# Nanobody mutations at a surface of ribonuclease VapC

The target is VapC, a bacterial ribonuclease of the toxin–antitoxin systems, and the binder is a 120-residue nanobody.

Target sequence: MLLDTCFCIDLMRESHKGLSGPATAKMAELKEHEISISLFTLCELRAGAELSKNPQLELRKINLLTEYVEILYPDSSFPVIYGEAEAVLREKGARIPVMDLLIGITAKAAEQAVLTRDTEHFSRIPGLVVETY

Starting nanobody: QVQLQESGGGLVQAGGSLRLSCAASGSLLSKYEVDWDRQAPGKQRELVATIDTDGYAAYADSVKGRFTISRDNAKNTVYLQMNSLKPEDTAVYYCNASRGFMGSGGPDYWGQGTQVTVSS

The site includes helical target residues around Arg13, Lys17 and Glu58, and loop residues such as Ser20, Lys53 and Arg117. Numbering is sequential along each chain, without an antibody scheme. Every structure here is predicted, and every outcome is inferred from those structures rather than measured.

Each step mutates the template, the best nanobody so far, and is compared with it. Mutations carry forward only where stated.

## Step 1: Ala57 to Asp, Tyr59 to Gln

In CDR2, Ala57 grazes target Gly21 and Pro22, and Tyr59 forms a backbone-to-backbone hydrogen bond with target Ser20. Changing them to Asp and Gln is predicted to be harmful. Both new residues keep the old contacts, leaving the loss unexplained.

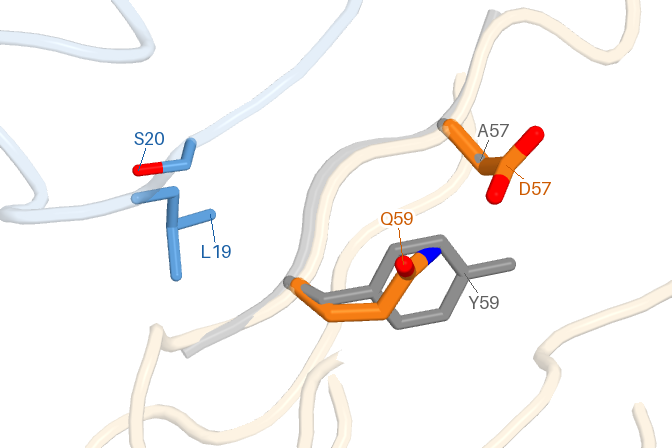
Tyr59 to Gln and Ala57 to Asp near target Leu19 and Ser20, with old side chains gray, new ones orange and target residues blue. Throughout, dashed lines are the polar contacts of just the one model drawn; the discussion ignores those that don't recur across predictions.

## Step 2: Gly103 to Pro

Gly103 in CDR3 brushes target Leu51 and Ser52. With proline here, the design underperforms badly in silico. Pro103 lies against target Arg13 instead, and binder Lys64 and Ser104 gain hydrogen bonds to target Ser20 and Glu58. The ring may force the loop out of a shape that glycine allows.

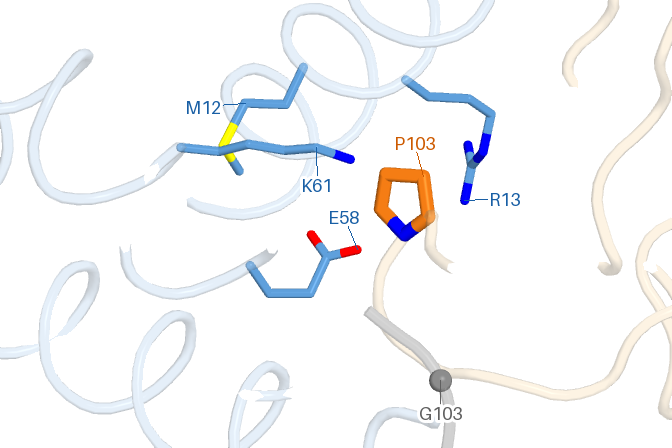
Gly103 to Pro near target Arg13 and Glu58, with the old binder laid onto the new pose.

## Step 3: Phe101 to Leu, Gly105 to Pro

Phe101 rests on target Ile9, Met12 and Glu58, while Gly105 skims target Leu51 and Lys53. Substituting Leu and Pro is predicted to destabilize the complex. Leu101 trades target Ile9 for Arg13, and Pro105 meets target Lys53. Altered packing or a stiffer loop could be responsible.

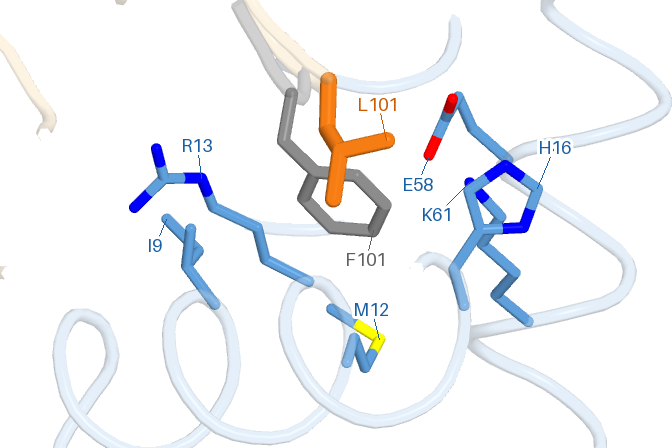
Phe101 to Leu near target Ile9, Met12, Arg13 and Glu58.

## Step 4: Glu33 to Asp

Glu33 in CDR1 forms a salt bridge with target Arg13. Shortening it to Asp is predicted to be harmless, with no clear gain, and the template stays. The bridge survives, suggesting that either acid can reach the arginine.

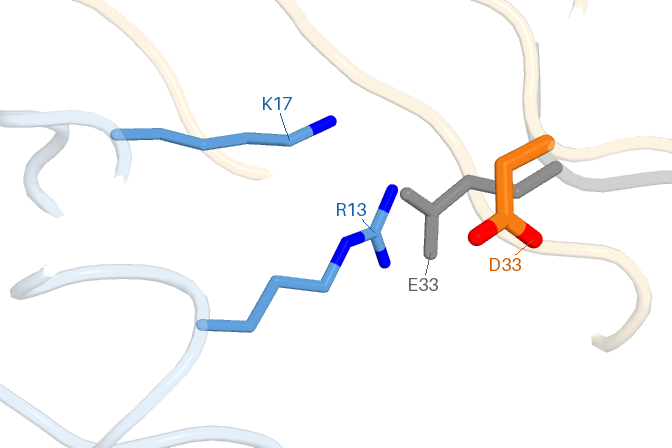
Glu33 to Asp beside target Arg13 and Lys17.

## Step 5: Glu33 to Asp, Gly100 to Asp, Phe101 to Arg

Glu33, the partner of target Arg13, again becomes Asp. Gly100, which has no steady contact, also becomes Asp, and Phe101, on target Ile9, Met12 and Glu58, becomes Arg. The combination outperforms the template in silico and replaces it.

Asp33 keeps its bridge, and the Arg101 backbone hydrogen-bonds to target Arg13. Asp100 settles against target Lys53, though near the like charge of target Glu58. Since Asp33 alone was neutral, the gain probably involves the CDR3 mutations, whose shares cannot be separated here.

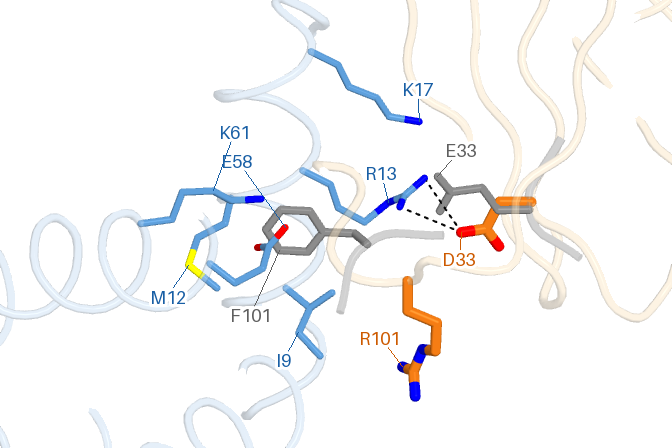
Phe101 to Arg and Glu33 to Asp near target Met12, Arg13, Lys17 and Glu58.

## Step 6: Asp100 to Tyr

Asp100, lying against target Lys53, becomes a bulky aromatic residue. The mutation is predicted to be very harmful. Tyr100 finds no steady contact, and new contacts from binder Met102 and Ser104 do not compensate. A small acid probably suits the neighboring lysine better.

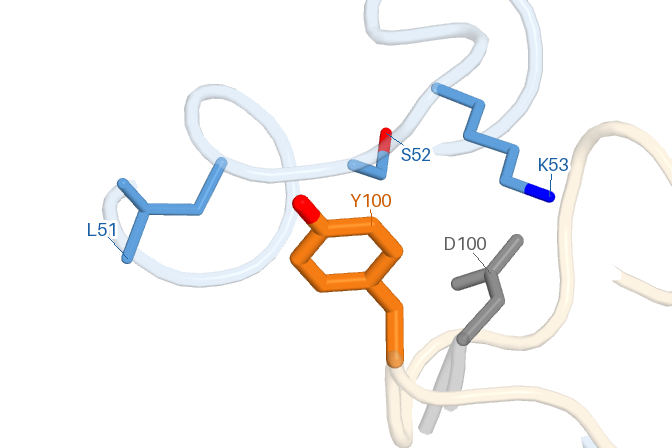
Asp100 to Tyr near target Leu51, Ser52 and Lys53.

## Step 7: Ser98 to Trp, Asp100 to Trp, Ser104 to Asn

Ser98 grazes target Lys53, Asp100 leans on it, and Ser104 touches target Leu57 and hydrogen-bonds to target Glu58. The Trp, Trp and Asn replacements are predicted to destabilize the complex severely. No reliable pose emerges. Crowding and loss of the acid are both plausible causes.

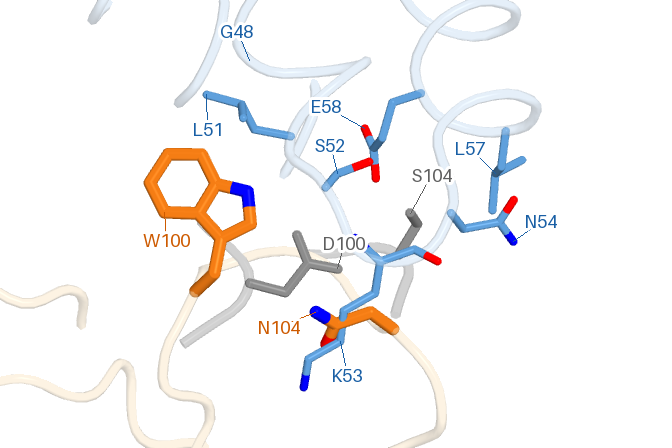
Asp100 to Trp and Ser104 to Asn near target Lys53, Leu57 and Glu58, with the variant laid onto the earlier pose.

## Step 8: Asp35 to Arg

Asp35 in CDR1 forms a salt bridge with target Lys17. Reversing its charge makes the design underperform sharply in silico, and the model cannot place it with confidence. Arginine would face the lysine with a like charge, probably turning attraction into repulsion.

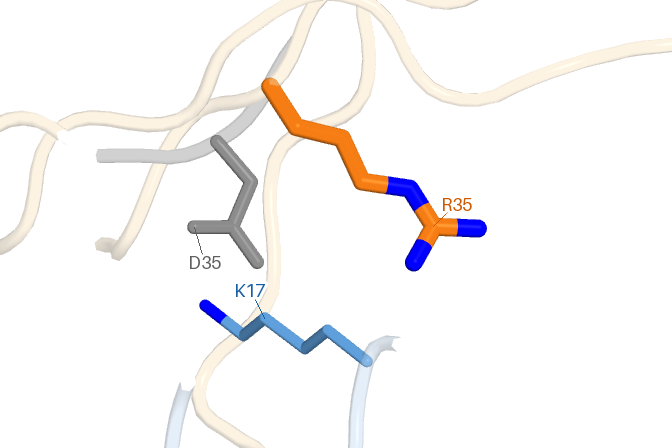
Asp35 to Arg beside target Lys17.

## Step 9: Asp108 to Pro

Asp108 in CDR3 pairs with target Lys53 through a salt bridge. Proline here is predicted to be strongly harmful. It makes no steady contact, and binder Asp100 also loses its hold on that lysine. The bridge may help position the loop, although proline could also distort the backbone.

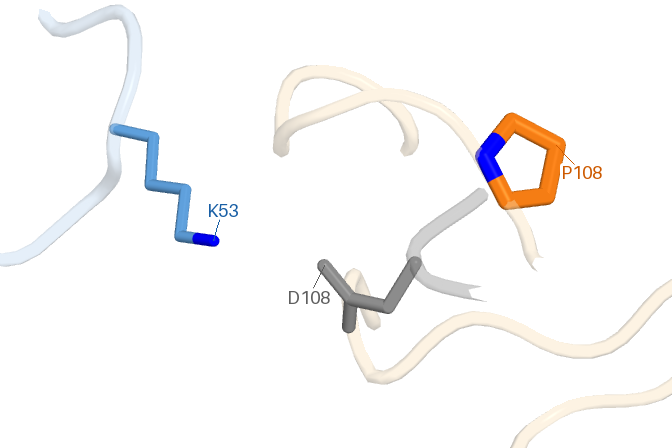
Asp108 to Pro beside target Lys53.

## Step 10: Lys31 to Ile, Tyr59 to Phe

Lys31 in CDR1 has no steady target contact, and Tyr59 bonds to target Ser20 through its backbone. Changing them to Ile and Phe is predicted to be helpful, and both enter the template. Ile31 stays clear of the target and Phe59 keeps the backbone bond, so the contacts neither explain the gain nor assign it.

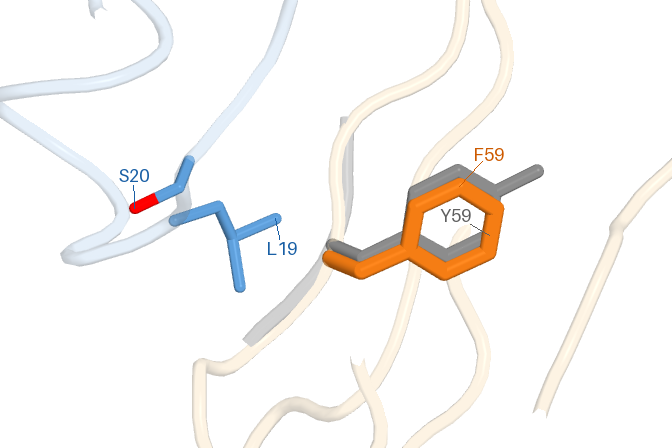
Tyr59 to Phe beside target Leu19 and Ser20.

## Step 11: Phe59 to Arg, Asp100 to Gln, Met102 to Ser

Phe59 holds the backbone bond to target Ser20, Asp100 adjoins target Lys53, and Met102 rests on target Met12 and Glu58. With Arg, Gln and Ser in their places, the design underperforms by a wide margin in silico. Its pose is uncertain. Losing the acid or the methionine's nonpolar surface may contribute, but neither is isolated.

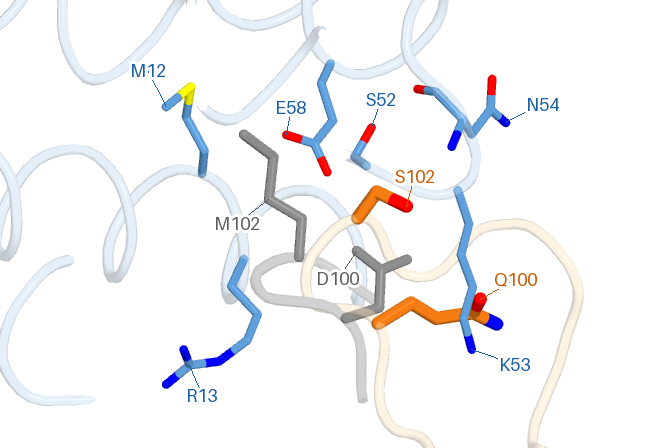
Met102 to Ser and Asp100 to Gln near target Met12, Lys53 and Glu58, with the variant laid onto the earlier pose.

## Step 12: Tyr56 to Glu, Phe59 to Val

Tyr56 in CDR2 lies against target Asp10, Glu14, Pro22, Arg117 and Tyr133, and hydrogen-bonds to target Glu14 and the Ala23 backbone. Phe59 bonds to target Ser20. Mutation to Glu and Val is predicted to destabilize the complex greatly, leaving no dependable pose. Glu56 would remove the ring and add an acid beside target acids, a plausible cause, though Val59 may contribute.

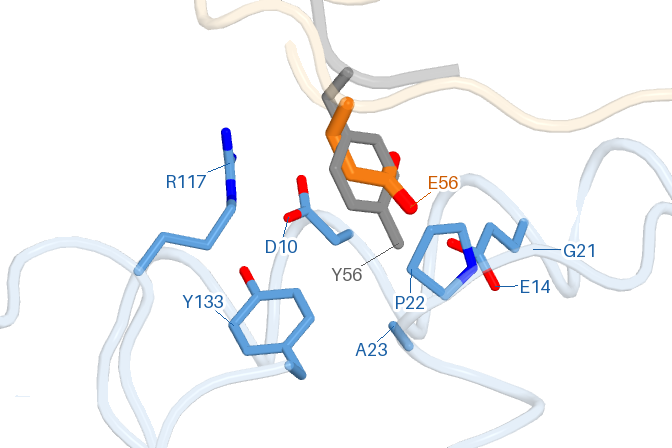
Tyr56 to Glu among target Asp10, Glu14, Pro22, Arg117 and Tyr133.

## Step 13: Asp35 to His, Arg101 to Lys, Ser104 to Leu

Asp35 bridges to target Lys17. In this template, Arg101 touches target Ile9 and Gly48, hydrogen-bonds to the target Leu45 backbone and bridges to target Glu58. Ser104 touches target Leu57 and also bonds to that glutamate. The His, Lys and Leu replacements are predicted to be highly harmful, and the placement becomes unreliable. Losing the acid at 35 is a candidate cause, consistent with step 8.

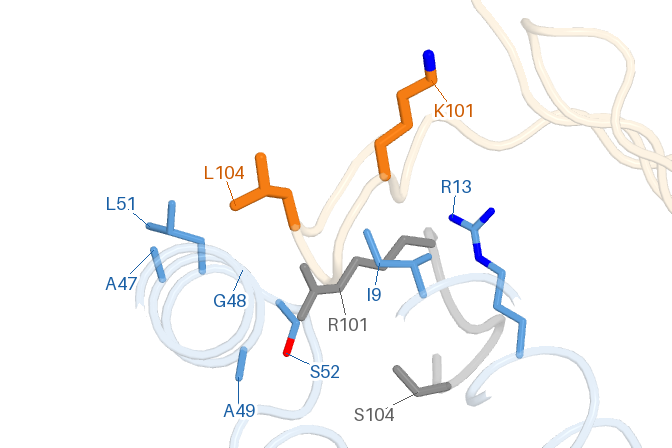
Arg101 to Lys and Ser104 to Leu near target Ile9, Arg13, Gly48 and Ser52.

## Step 14: Asp52 to Arg, Asp100 to Gly

Asp52 in CDR2 bridges to target Arg13 and Arg117 while sitting near target Asp10, and Asp100 adjoins target Lys53. The Arg and Gly variant underperforms heavily in silico, with no trustworthy pose. Both mutations remove an acid facing basic residues, and Arg52 may add repulsion.

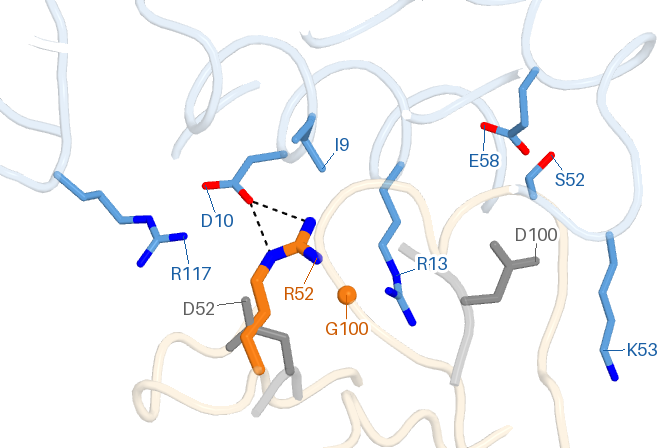
Asp52 to Arg and Asp100 to Gly near target Arg13, Lys53 and Arg117.

## Step 15: Asp100 to Gly

Asp100, between target Lys53 and Glu58, now reverts to glycine alone. This is predicted to destabilize the complex substantially. Gly100 makes no steady contact, while binder Met102 gains one with target Ile62. As both smaller and larger replacements fare poorly, the acid itself probably matters. This mutation could also explain much of the loss in step 14.

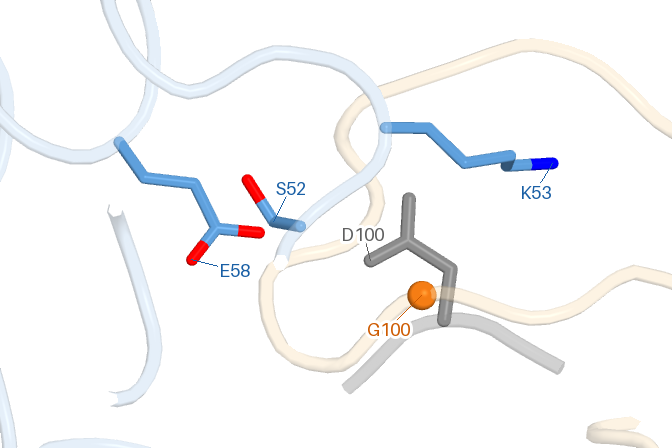
Asp100 to Gly near target Ser52, Lys53 and Glu58.

## Step 16: Arg101 to Pro

Arg101 contacts target Ile9, Leu45 and Gly48 and bridges to target Glu58. Proline in its place is predicted to stabilize the complex and joins the template.

Pro101 nestles against target Gly48, Leu51 and Ser52. Binder Asp35 gains a salt bridge to target Arg13, binder Thr50 meets the same arginine, and the binder Arg99 backbone bonds to target Lys53. Binder Met102 and Ser104 lose contact with target Met12 and Leu57, respectively. The ring may set a loop shape that fits well enough to outweigh these losses and the broken bridge.

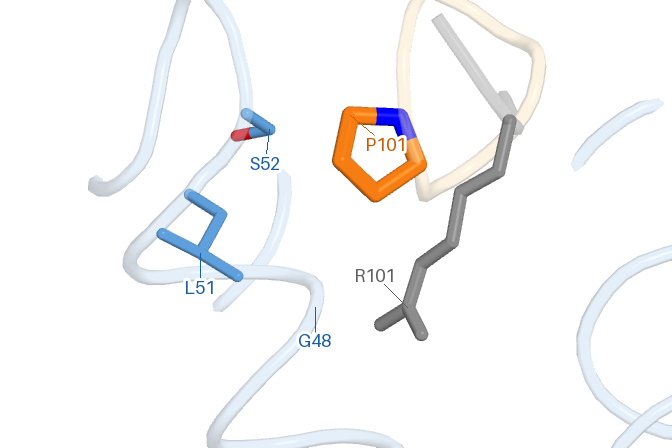
Arg101 to Pro against target Gly48, Leu51 and Ser52, with the old binder laid onto the new pose.

## Step 17: Arg99 to Lys

Arg99 in CDR3 hydrogen-bonds to target Lys53 through its backbone. Lysine is predicted to be harmless but no better, so the template stands. The bond persists, as expected of a main-chain contact.

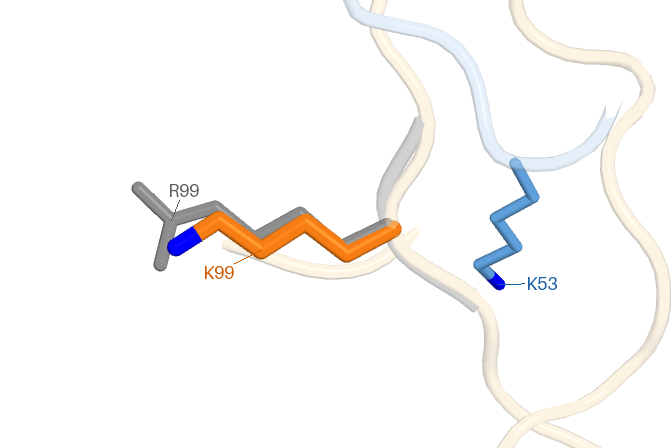
Arg99 to Lys beside target Lys53.

## Step 18: Tyr56 to Arg

Tyr56 still touches target Asp10, Glu14, Pro22, Arg117 and Tyr133, with hydrogen bonds to target Glu14 and Ala23. The arginine variant underperforms drastically in silico. Arg56 keeps target Pro22 and Arg117 and bonds to the target Tyr133 backbone, but loses the original hydrogen bonds and brings a like charge to Arg117. Binder Asp35 also loses its bridge to target Arg13. Together with step 12, this suggests that the mixed-charge patch suits a neutral aromatic residue.

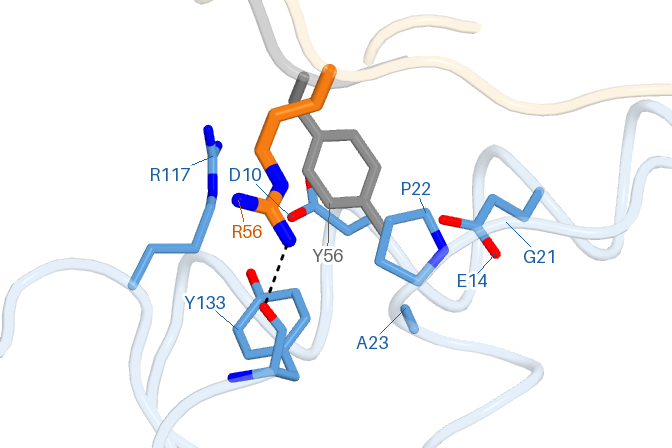
Tyr56 to Arg among target Asp10, Glu14, Pro22, Arg117 and Tyr133.

## The final design

The best design comes from step 16 and carries Lys31 to Ile, Glu33 to Asp, Tyr59 to Phe, Gly100 to Asp and Phe101 to Pro. It far outperforms the starting nanobody in silico, and its interface is predicted with confidence.

Final nanobody: QVQLQESGGGLVQAGGSLRLSCAASGSLLSIYDVDWDRQAPGKQRELVATIDTDGYAAFADSVKGRFTISRDNAKNTVYLQMNSLKPEDTAVYYCNASRDPMGSGGPDYWGQGTQVTVSS

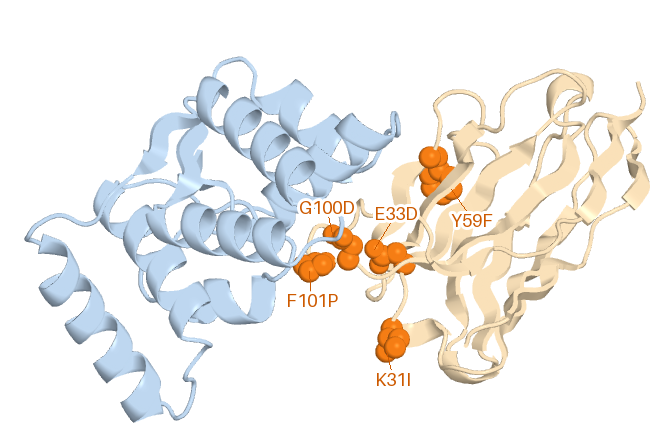
The final complex, with the target pale blue, the binder pale orange and side chains that differ from the start as orange spheres.

## What the predictions favor

The predictions favor binder acids facing the target's basic residues: Asp or Glu at 33 for Arg13, Asp35 for Arg13 and Lys17, Asp52 and Asp54 for Arg117, and Asp100 and Asp108 for Lys53. Single mutations support the need for aspartate at 35, 100 and 108, whereas 52 changes only in combination and 54 is untested.

In CDR2, they favor Tyr56, which supplies both packing and hydrogen bonds. Position 59 meets target Ser20 through its backbone and is aromatic in every template. In CDR3, they favor a compact proline at 101 against target Gly48, Leu51 and Ser52, and accept Arg or Lys at 99.

The changes to avoid, on these predictions, are removing or reversing the acids, placing a charge at 56, adding bulk at 100, and putting proline at 103 or 108.